# Mutating a helical minibinder against a DUF2730 family protein

The starting design is a 63-residue minibinder whose two helices, joined by a loop, lie along the helices of its target, a DUF2730 family protein from Hyphomicrobiales. All structures and outcomes here are computed predictions, with nothing measured in an assay.

Target sequence: MDPQFFKDWGGIIATFISIGSVIYAWLTAGSRANTEALGKLTGRIDEMEAGLLEMKAEIKHLPDEKALTQLKLELAEMRGVFGRMEENISSMSRTVHRVEEYLLKKGTN

Starting design: SPSPIARMRRRTLEEMDEVLEEHEGIQRDLLENGEMSPEKREDGREQLAEGRRIKRAVRRLLA

The predicted pose of the binder on its target:
Amino acid sequence: MDPQFFKDWGGIIATFISIGSVIYAWLTAGSRANTEALGKLTGRIDEMEAGLLEMKAEIKHLPDEKALTQLKLELAEMRGVFGRMEENISSMSRTVHRVEEYLLKKGTN
Amino acid sequence: SPSPIARMRRRTLEEMDEVLEEHEGIQRDLLENGEMSPEKREDGREQLAEGRRIKRAVRRLLA
Repeated sequence: MDPQFFKDWGGIIATFISIGSVIYAWLTAGSRANTEALGKLTGRIDEMEAGLLEMKAEIKHLPDEKALTQLKLELAEMRGVFGRMEENISSMSRTVHRVEEYLLKKGTN
Repeated sequence: SPSPIARMRRRTLEEMDEVLEEHEGIQRDLLENGEMSPEKREDGREQLAEGRRIKRAVRRLLA
């Protein structure tokens, strides 16, 4: 940090506070948008989980045993990919939450 | 014409693709513009790579 930065001018200090406030608003606005977007994704994940359960129920009523076996395999693949997606999004939600905490701490310093 | 199960499957896979695409955008934005420790940034890069692999798997199932 350059000591001359603090030297003479209350206007210089006020300028950096103003810039900091704009940067903080940018970071918190983007962080809130990301948090909102992740919340919407979580709701869509719940809907997809319900859809997978519905497909599982519909598959049980198929009369053709070969079609049933094939669809069970496809459902298992979809369930596997869905589980990986759910974990990946959950990991990012935790990361976003920690970034918000870091920015709040930094902003209070 | 596709059965109800086939329509449900395609709809769900298409939604997975959309969710993964939006999530990748959030991950990329966070990595490019967010402040985080080097350790968390490395975790974020791995999460981004995994998300891309999952998206490829979804697109394979859509093909």

The binder's first helix runs over a nonpolar stretch of the target that includes Leu41, Met48, Met78 and Met85, and forms salt bridges with target Arg44 and Glu74. The loop reaches target Val99 and Lys106, and the second helix returns past target Ser91, Asn88 and Arg84. Each variant is compared with the parent sequence, meaning the best design so far.

## T12L, H23A and K40Y

What happens when the binder takes T12L and H23A in its first helix and K40Y in its second?

Prediction: The effect is strongly positive, and this variant becomes the parent sequence. Leu12 keeps threonine's contacts with target Met48 and Met78 and adds Leu52. Ala23 gives up histidine's contacts with target Leu41 and Asn88, including a hydrogen bond, but stays against Ile89 and Met92. Tyr40 rests on target Thr95 and Val99 and removes a positive charge beside target Arg98, which now pairs with binder Asp43. Better packing and less repulsion may both help, but no mutation can be credited alone.

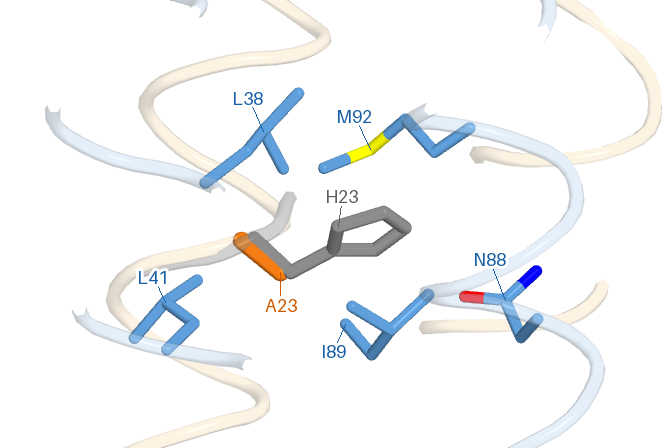
H23A near target Leu41, Asn88, Ile89 and Met92, with the old side chain gray, the new one orange and target residues blue. In every panel, a dashed line is a polar contact in that particular model; the description keeps to bonds found in a majority of the models.

## R9H, L12I and E50K

How do R9H and L12I in the first helix combine with E50K in the second?

Prediction: Together they have a strongly negative effect, and the binder cannot be placed reliably on the target. In the parent sequence, Leu12 lies among nonpolar residues, while Arg9 and Glu50 form salt bridges with target Glu74 and Arg84. Losing those pairings and setting lysine beside arginine is a plausible cause, though the mutations are not separated here.

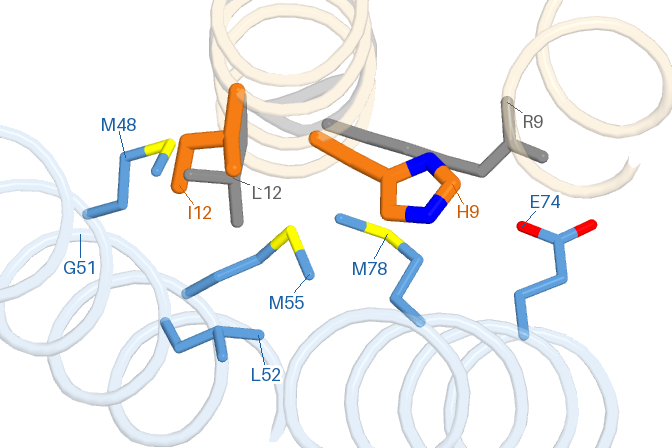
L12I and R9H, overlaid on the parent's pose, with target Met48, Leu52, Glu74 and Met78.

## E15Q, E18R and Q47E

What if E15Q, E18R and Q47E rearrange charges across both helices?

Prediction: The effect is neutral, so the parent sequence stays. Gln15 and Arg18 lose the glutamates' salt bridges to target Arg44, while Glu47 still hydrogen-bonds to target Ser91 and Thr95. Those bridges seem dispensable, unless the mutations offset one another.

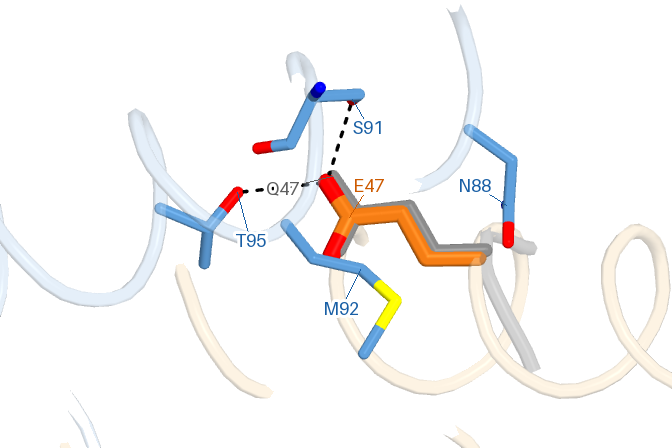
Q47E with target Asn88, Ser91, Met92 and Thr95.

## R9K

How does the first helix respond to R9K, which exchanges one basic residue for another?

Prediction: There is essentially no effect, and Arg9 is retained. Lysine reproduces the salt bridge to target Glu74 and the packing against Met55 and Met78. A long, positively charged side chain of either kind appears to serve.

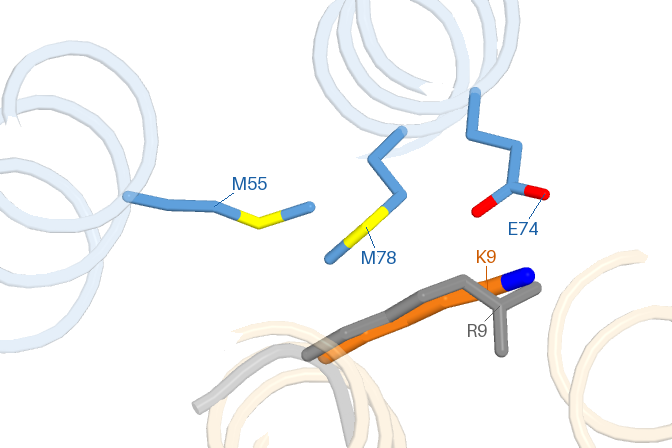
R9K with target Met55, Glu74 and Met78.

## V19I

What comes of adding a carbon midway along the first helix with V19I?

Prediction: The mutation is neutral in effect and is not kept. Like valine, Ile19 touches target Leu41, Arg44 and Met85, although it loses Met48. The site seems to accept either branched, nonpolar residue.

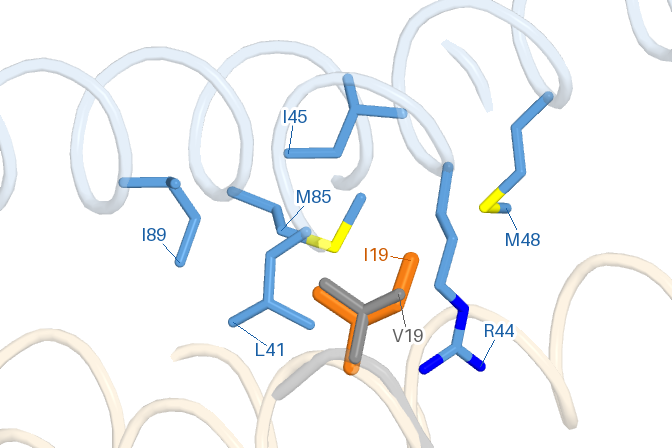
V19I with target Leu41, Arg44, Met48 and Met85.

## L61R

What does L61R do near the end of the second helix?

Prediction: Its effect is negative. Leu61 lies against target Glu77, so arginine might be expected to form a salt bridge there. Instead Arg61 settles against target Val81, perhaps leaving its charge without a partner. A nearby opposite charge does not guarantee a pairing.

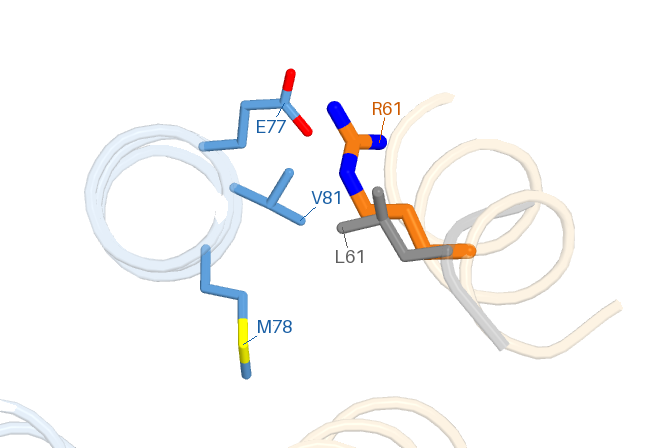
L61R with target Glu77, Met78 and Val81.

## M16I

How does the binder fare with M16I, a swap of nonpolar residues in the first helix?

Prediction: The swap has a negative effect. Binder Met16 reaches target Met48, Val81, Phe82 and Met85, and isoleucine keeps all but Val81. Being shorter and branched near the backbone, it probably fits this patch less well than flexible methionine.

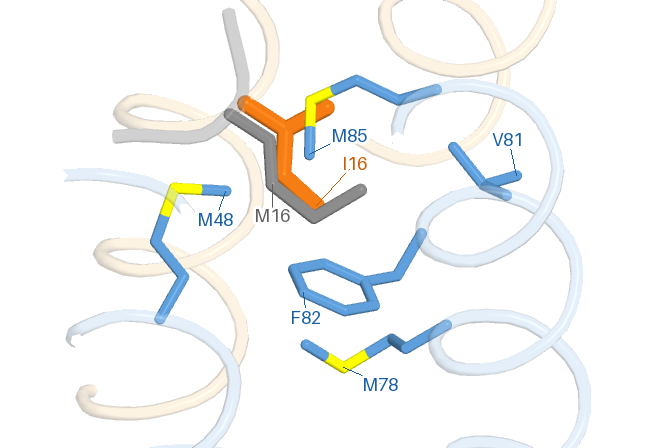
M16I with target Met48, Val81, Phe82 and Met85.

## L12I

What does L12I do by itself?

Prediction: Alone, its effect is positive, and Ile12 enters the parent sequence. The side chain keeps target Leu52 and Met78 and trades Met48 for Gly51. Glycine leaves a hollow on a helix surface, which isoleucine may fill more snugly. This points to R9H, E50K or both as the likely trouble in the earlier combination.

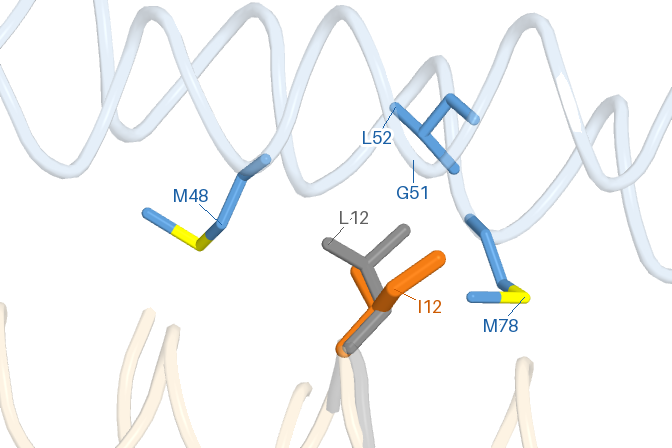
L12I with target Met48, Gly51, Leu52 and Met78.

## Q47M

What follows when Q47M replaces an amide in the second helix with a nonpolar chain?

Prediction: A negative effect follows. Binder Gln47 hydrogen-bonds to target Thr95 and the backbone of Ser91. Methionine occupies the same place and keeps the backbone hydrogen bond to target Asn88, but loses the side-chain bonds. Packing apparently does not make up for them.

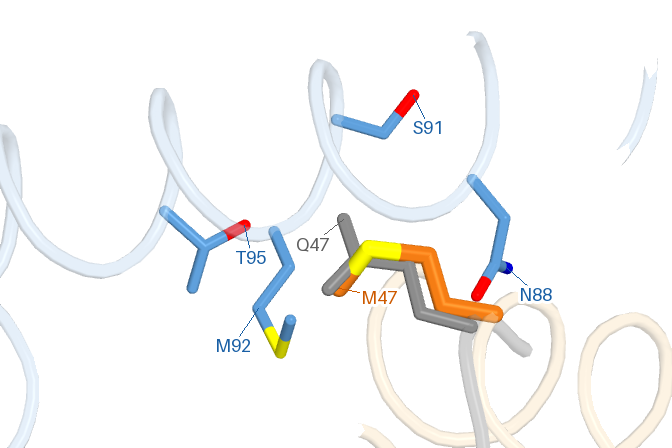
Q47M with target Asn88, Ser91, Met92 and Thr95.

## E35R

Does reversing a charge in the binder's loop with E35R matter?

Prediction: The effect comes out neutral, and Glu35 stays. Glutamate pairs with target Lys106 and touches Leu103, whereas arginine only grazes target Ser31 and Val99. This salt bridge seems to contribute little, as is common for ion pairs exposed to water.

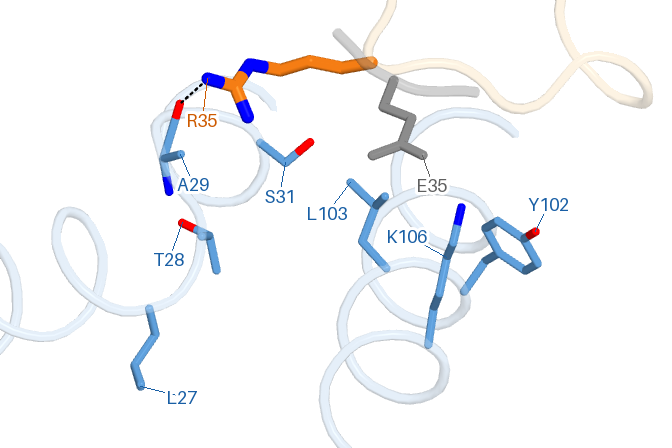
E35R with target Ser31, Tyr102, Leu103 and Lys106.

## A23L, G51N and A57W

What if A23L, G51N and A57W enlarge small residues on both helices?

Prediction: Their combined effect is negative. Leu23 adds target Leu41, Asn51 remains marginal beside target Asn88, and Trp57 meets target Glu77, Met78 and Val81, hydrogen-bonding to the glutamate. Meanwhile binder Arg9 and Ile12 lose target Met78, and binder Met16 loses target Met85. The added bulk may disturb existing packing, though no single mutation can be blamed.

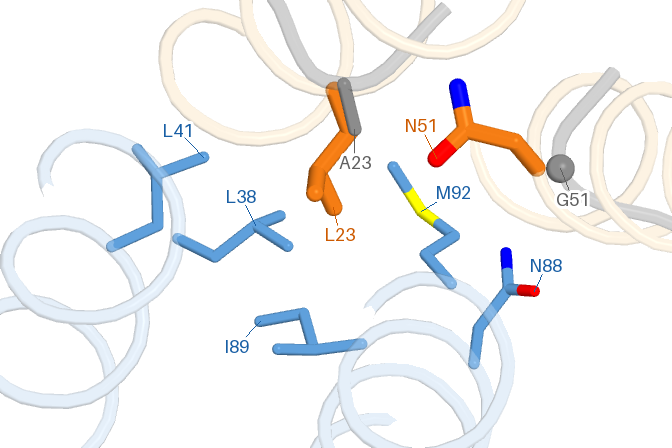
A23L and G51N with target Leu41, Asn88, Ile89 and Met92.

## I5P

How does I5P play out at the start of the first helix?

Prediction: Proline has a positive effect and joins the parent sequence. It keeps isoleucine's contacts with target Glu58, Ile59, Leu62 and Leu71 but loses Met55. Elsewhere, binder Arg9 adds packing against target Glu74, and binder Asp29 hydrogen-bonds to target Asn34. The local contacts do not explain the gain. Proline is often comfortable in a helix's first turn, and its rigidity may steady this end.

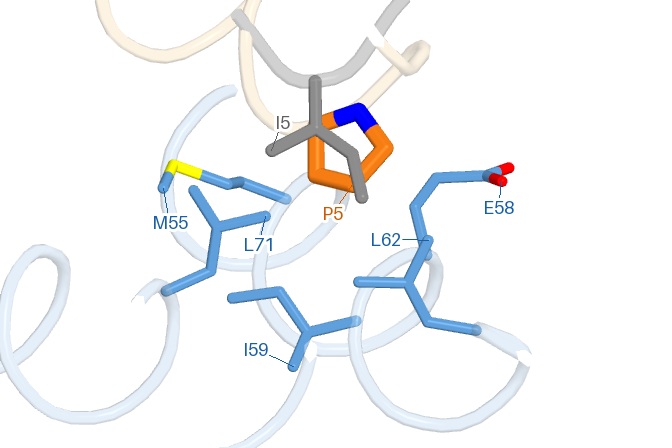
I5P with target Met55, Glu58, Ile59, Leu62 and Leu71.

## M16K, L20M and A23R

What results from M16K, L20M and A23R, on successive turns of the first helix?

Prediction: The effect is strongly negative, with no dependable model of the complex. The parent's Met16 and Leu20 both touch target Met85, and its Ala23 touches target Ile89. Lysine and arginine would bring charges onto this oily surface, a likely cost, although each mutation's share is unknown.

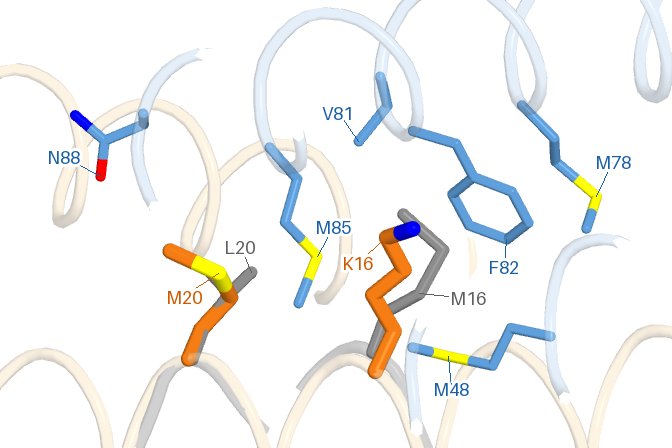
M16K and L20M with target Met48, Val81, Phe82 and Met85.

## V58M

What does lengthening a side chain in the second helix with V58M bring?

Prediction: It brings a large negative effect, and the binder's placement becomes uncertain. Binder Val58 only brushes target Val81, so its contacts do not explain the result. Methionine might crowd the interface or upset the packing between the binder's own helices.

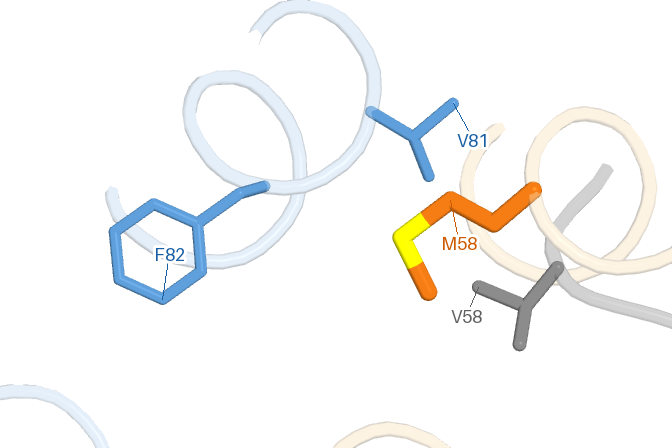
V58M, overlaid on the parent's pose, with target Val81 and Phe82.

## E22D

How does shortening an acidic side chain in the first helix with E22D turn out?

Prediction: No appreciable effect emerges, and Glu22 remains. Aspartate keeps the salt bridge with target Arg44 but no longer touches Leu41, suggesting that glutamate's extra reach matters little.

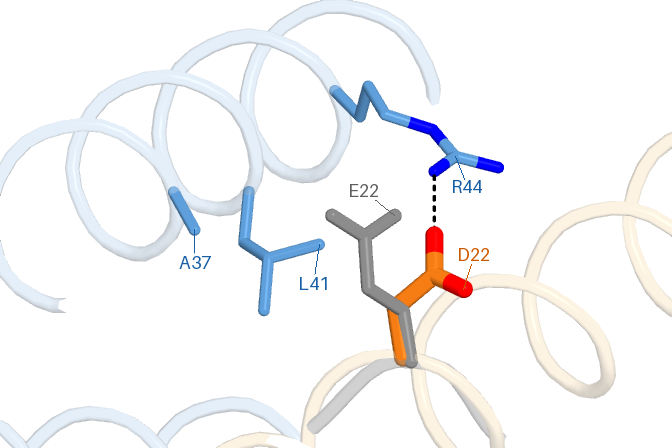
E22D with target Ala37, Leu41 and Arg44.

## L20M

What happens with L20M alone?

Prediction: On its own, the mutation has a negative effect. Both side chains rest on target Met85, and binder Leu61 even gains target Met78, so the contacts offer no explanation. Leucine's more compact, less flexible shape may simply fit better.

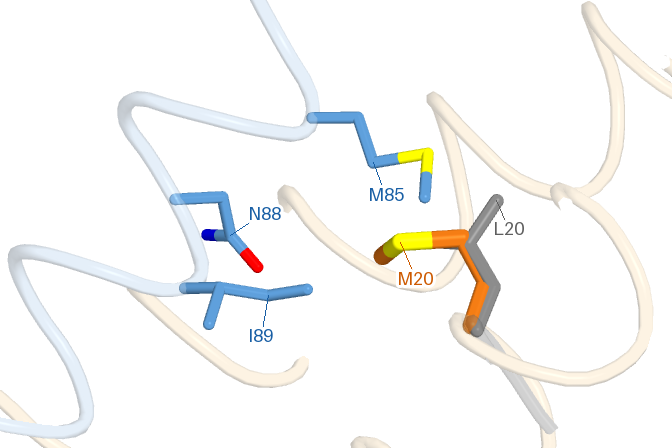
L20M with target Met85, Asn88 and Ile89.

## Q47L

How does the second helix take a branched, nonpolar residue through Q47L?

Prediction: The effect is sharply negative, and no trustworthy bound arrangement emerges. Leucine cannot make glutamine's side-chain hydrogen bonds to target Ser91 and Thr95. With glutamate tolerated in a combination and methionine unfavorable, this position appears to need a polar tip.

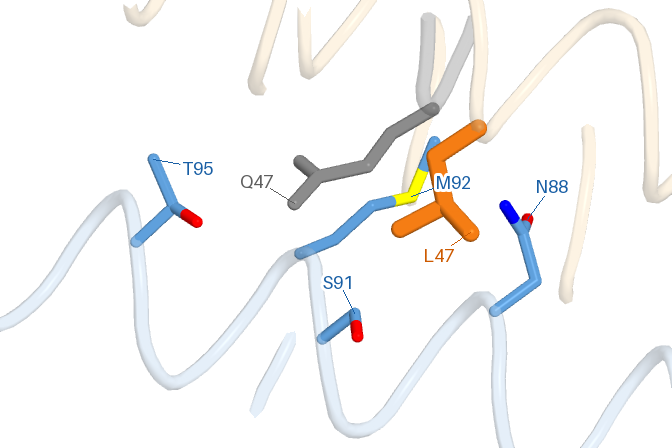
Q47L, overlaid on the parent's pose, with target Asn88, Ser91, Met92 and Thr95.

## M16I alongside Pro5 and Ile12

What does M16I do now that the parent sequence carries Pro5 and Ile12?

Prediction: Here its effect is strongly negative. Ile16 again misses target Val81, while binder Pro5 loses target Leu62 and binder Ile54 loses target Met85. The Val81 contact also disappears without harm in the R9K and L12I variants, so the cost more likely lies in isoleucine's overall fit.

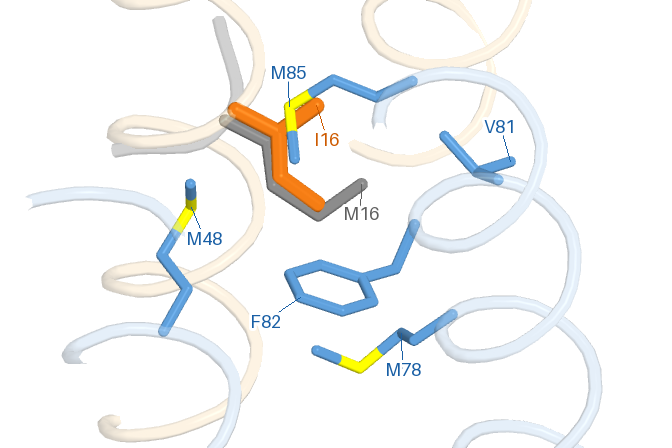
M16I with target Met48, Met78, Val81, Phe82 and Met85.

## The resulting design

The best design carries I5P, T12I, H23A and K40Y. Relative to the start, their predicted effect is strongly positive, and the interface is modelled with confidence.

Final sequence: SPSPPARMRRRILEEMDEVLEEAEGIQRDLLENGEMSPEYREDGREQLAEGRRIKRAVRRLLA

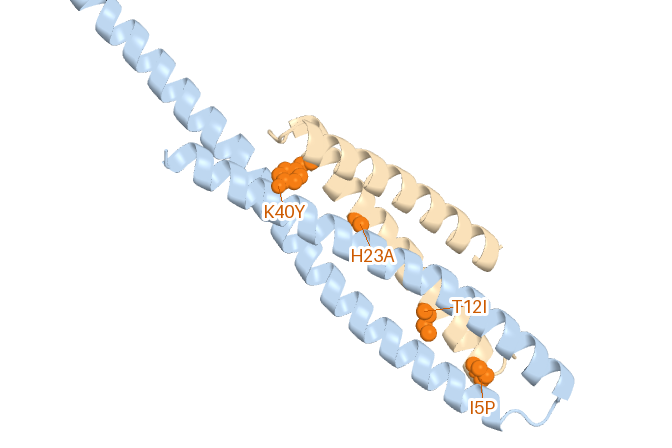
The whole final complex, with the target pale blue, the binder pale orange and side chains that differ from the start as orange spheres.

## What this target wants from a binder

The predictions favor a closely fitted nonpolar face on the first helix. Binder Pro5 sits by target Ile59 and Leu62, Ile12 by target Gly51 and Leu52, Met16 among target Met48, Phe82 and Met85, and Leu20 on target Met85. Shape matters at binder positions 12, 16 and 20, while position 19 takes valine or isoleucine. Binder Ala23 and Tyr40 belong to the favored design, though their separate contributions are unknown.

Among polar contacts, the predictions favor a hydrogen-bonding side chain such as glutamine at binder position 47, facing target Ser91 and Thr95. Arginine or lysine at position 9, opposite target Glu74, and glutamate at 50, opposite target Arg84, seem worth keeping. Binder positions 15, 18, 22 and 35 look more forgiving.

The changes predicted to be unfavorable are nonpolar residues at binder position 47, isoleucine at 16, methionine at 20 or 58, and arginine at 61. On the less direct evidence of combined mutations, charges at 16 and 23 and added bulk across 23, 51 and 57 are also best avoided.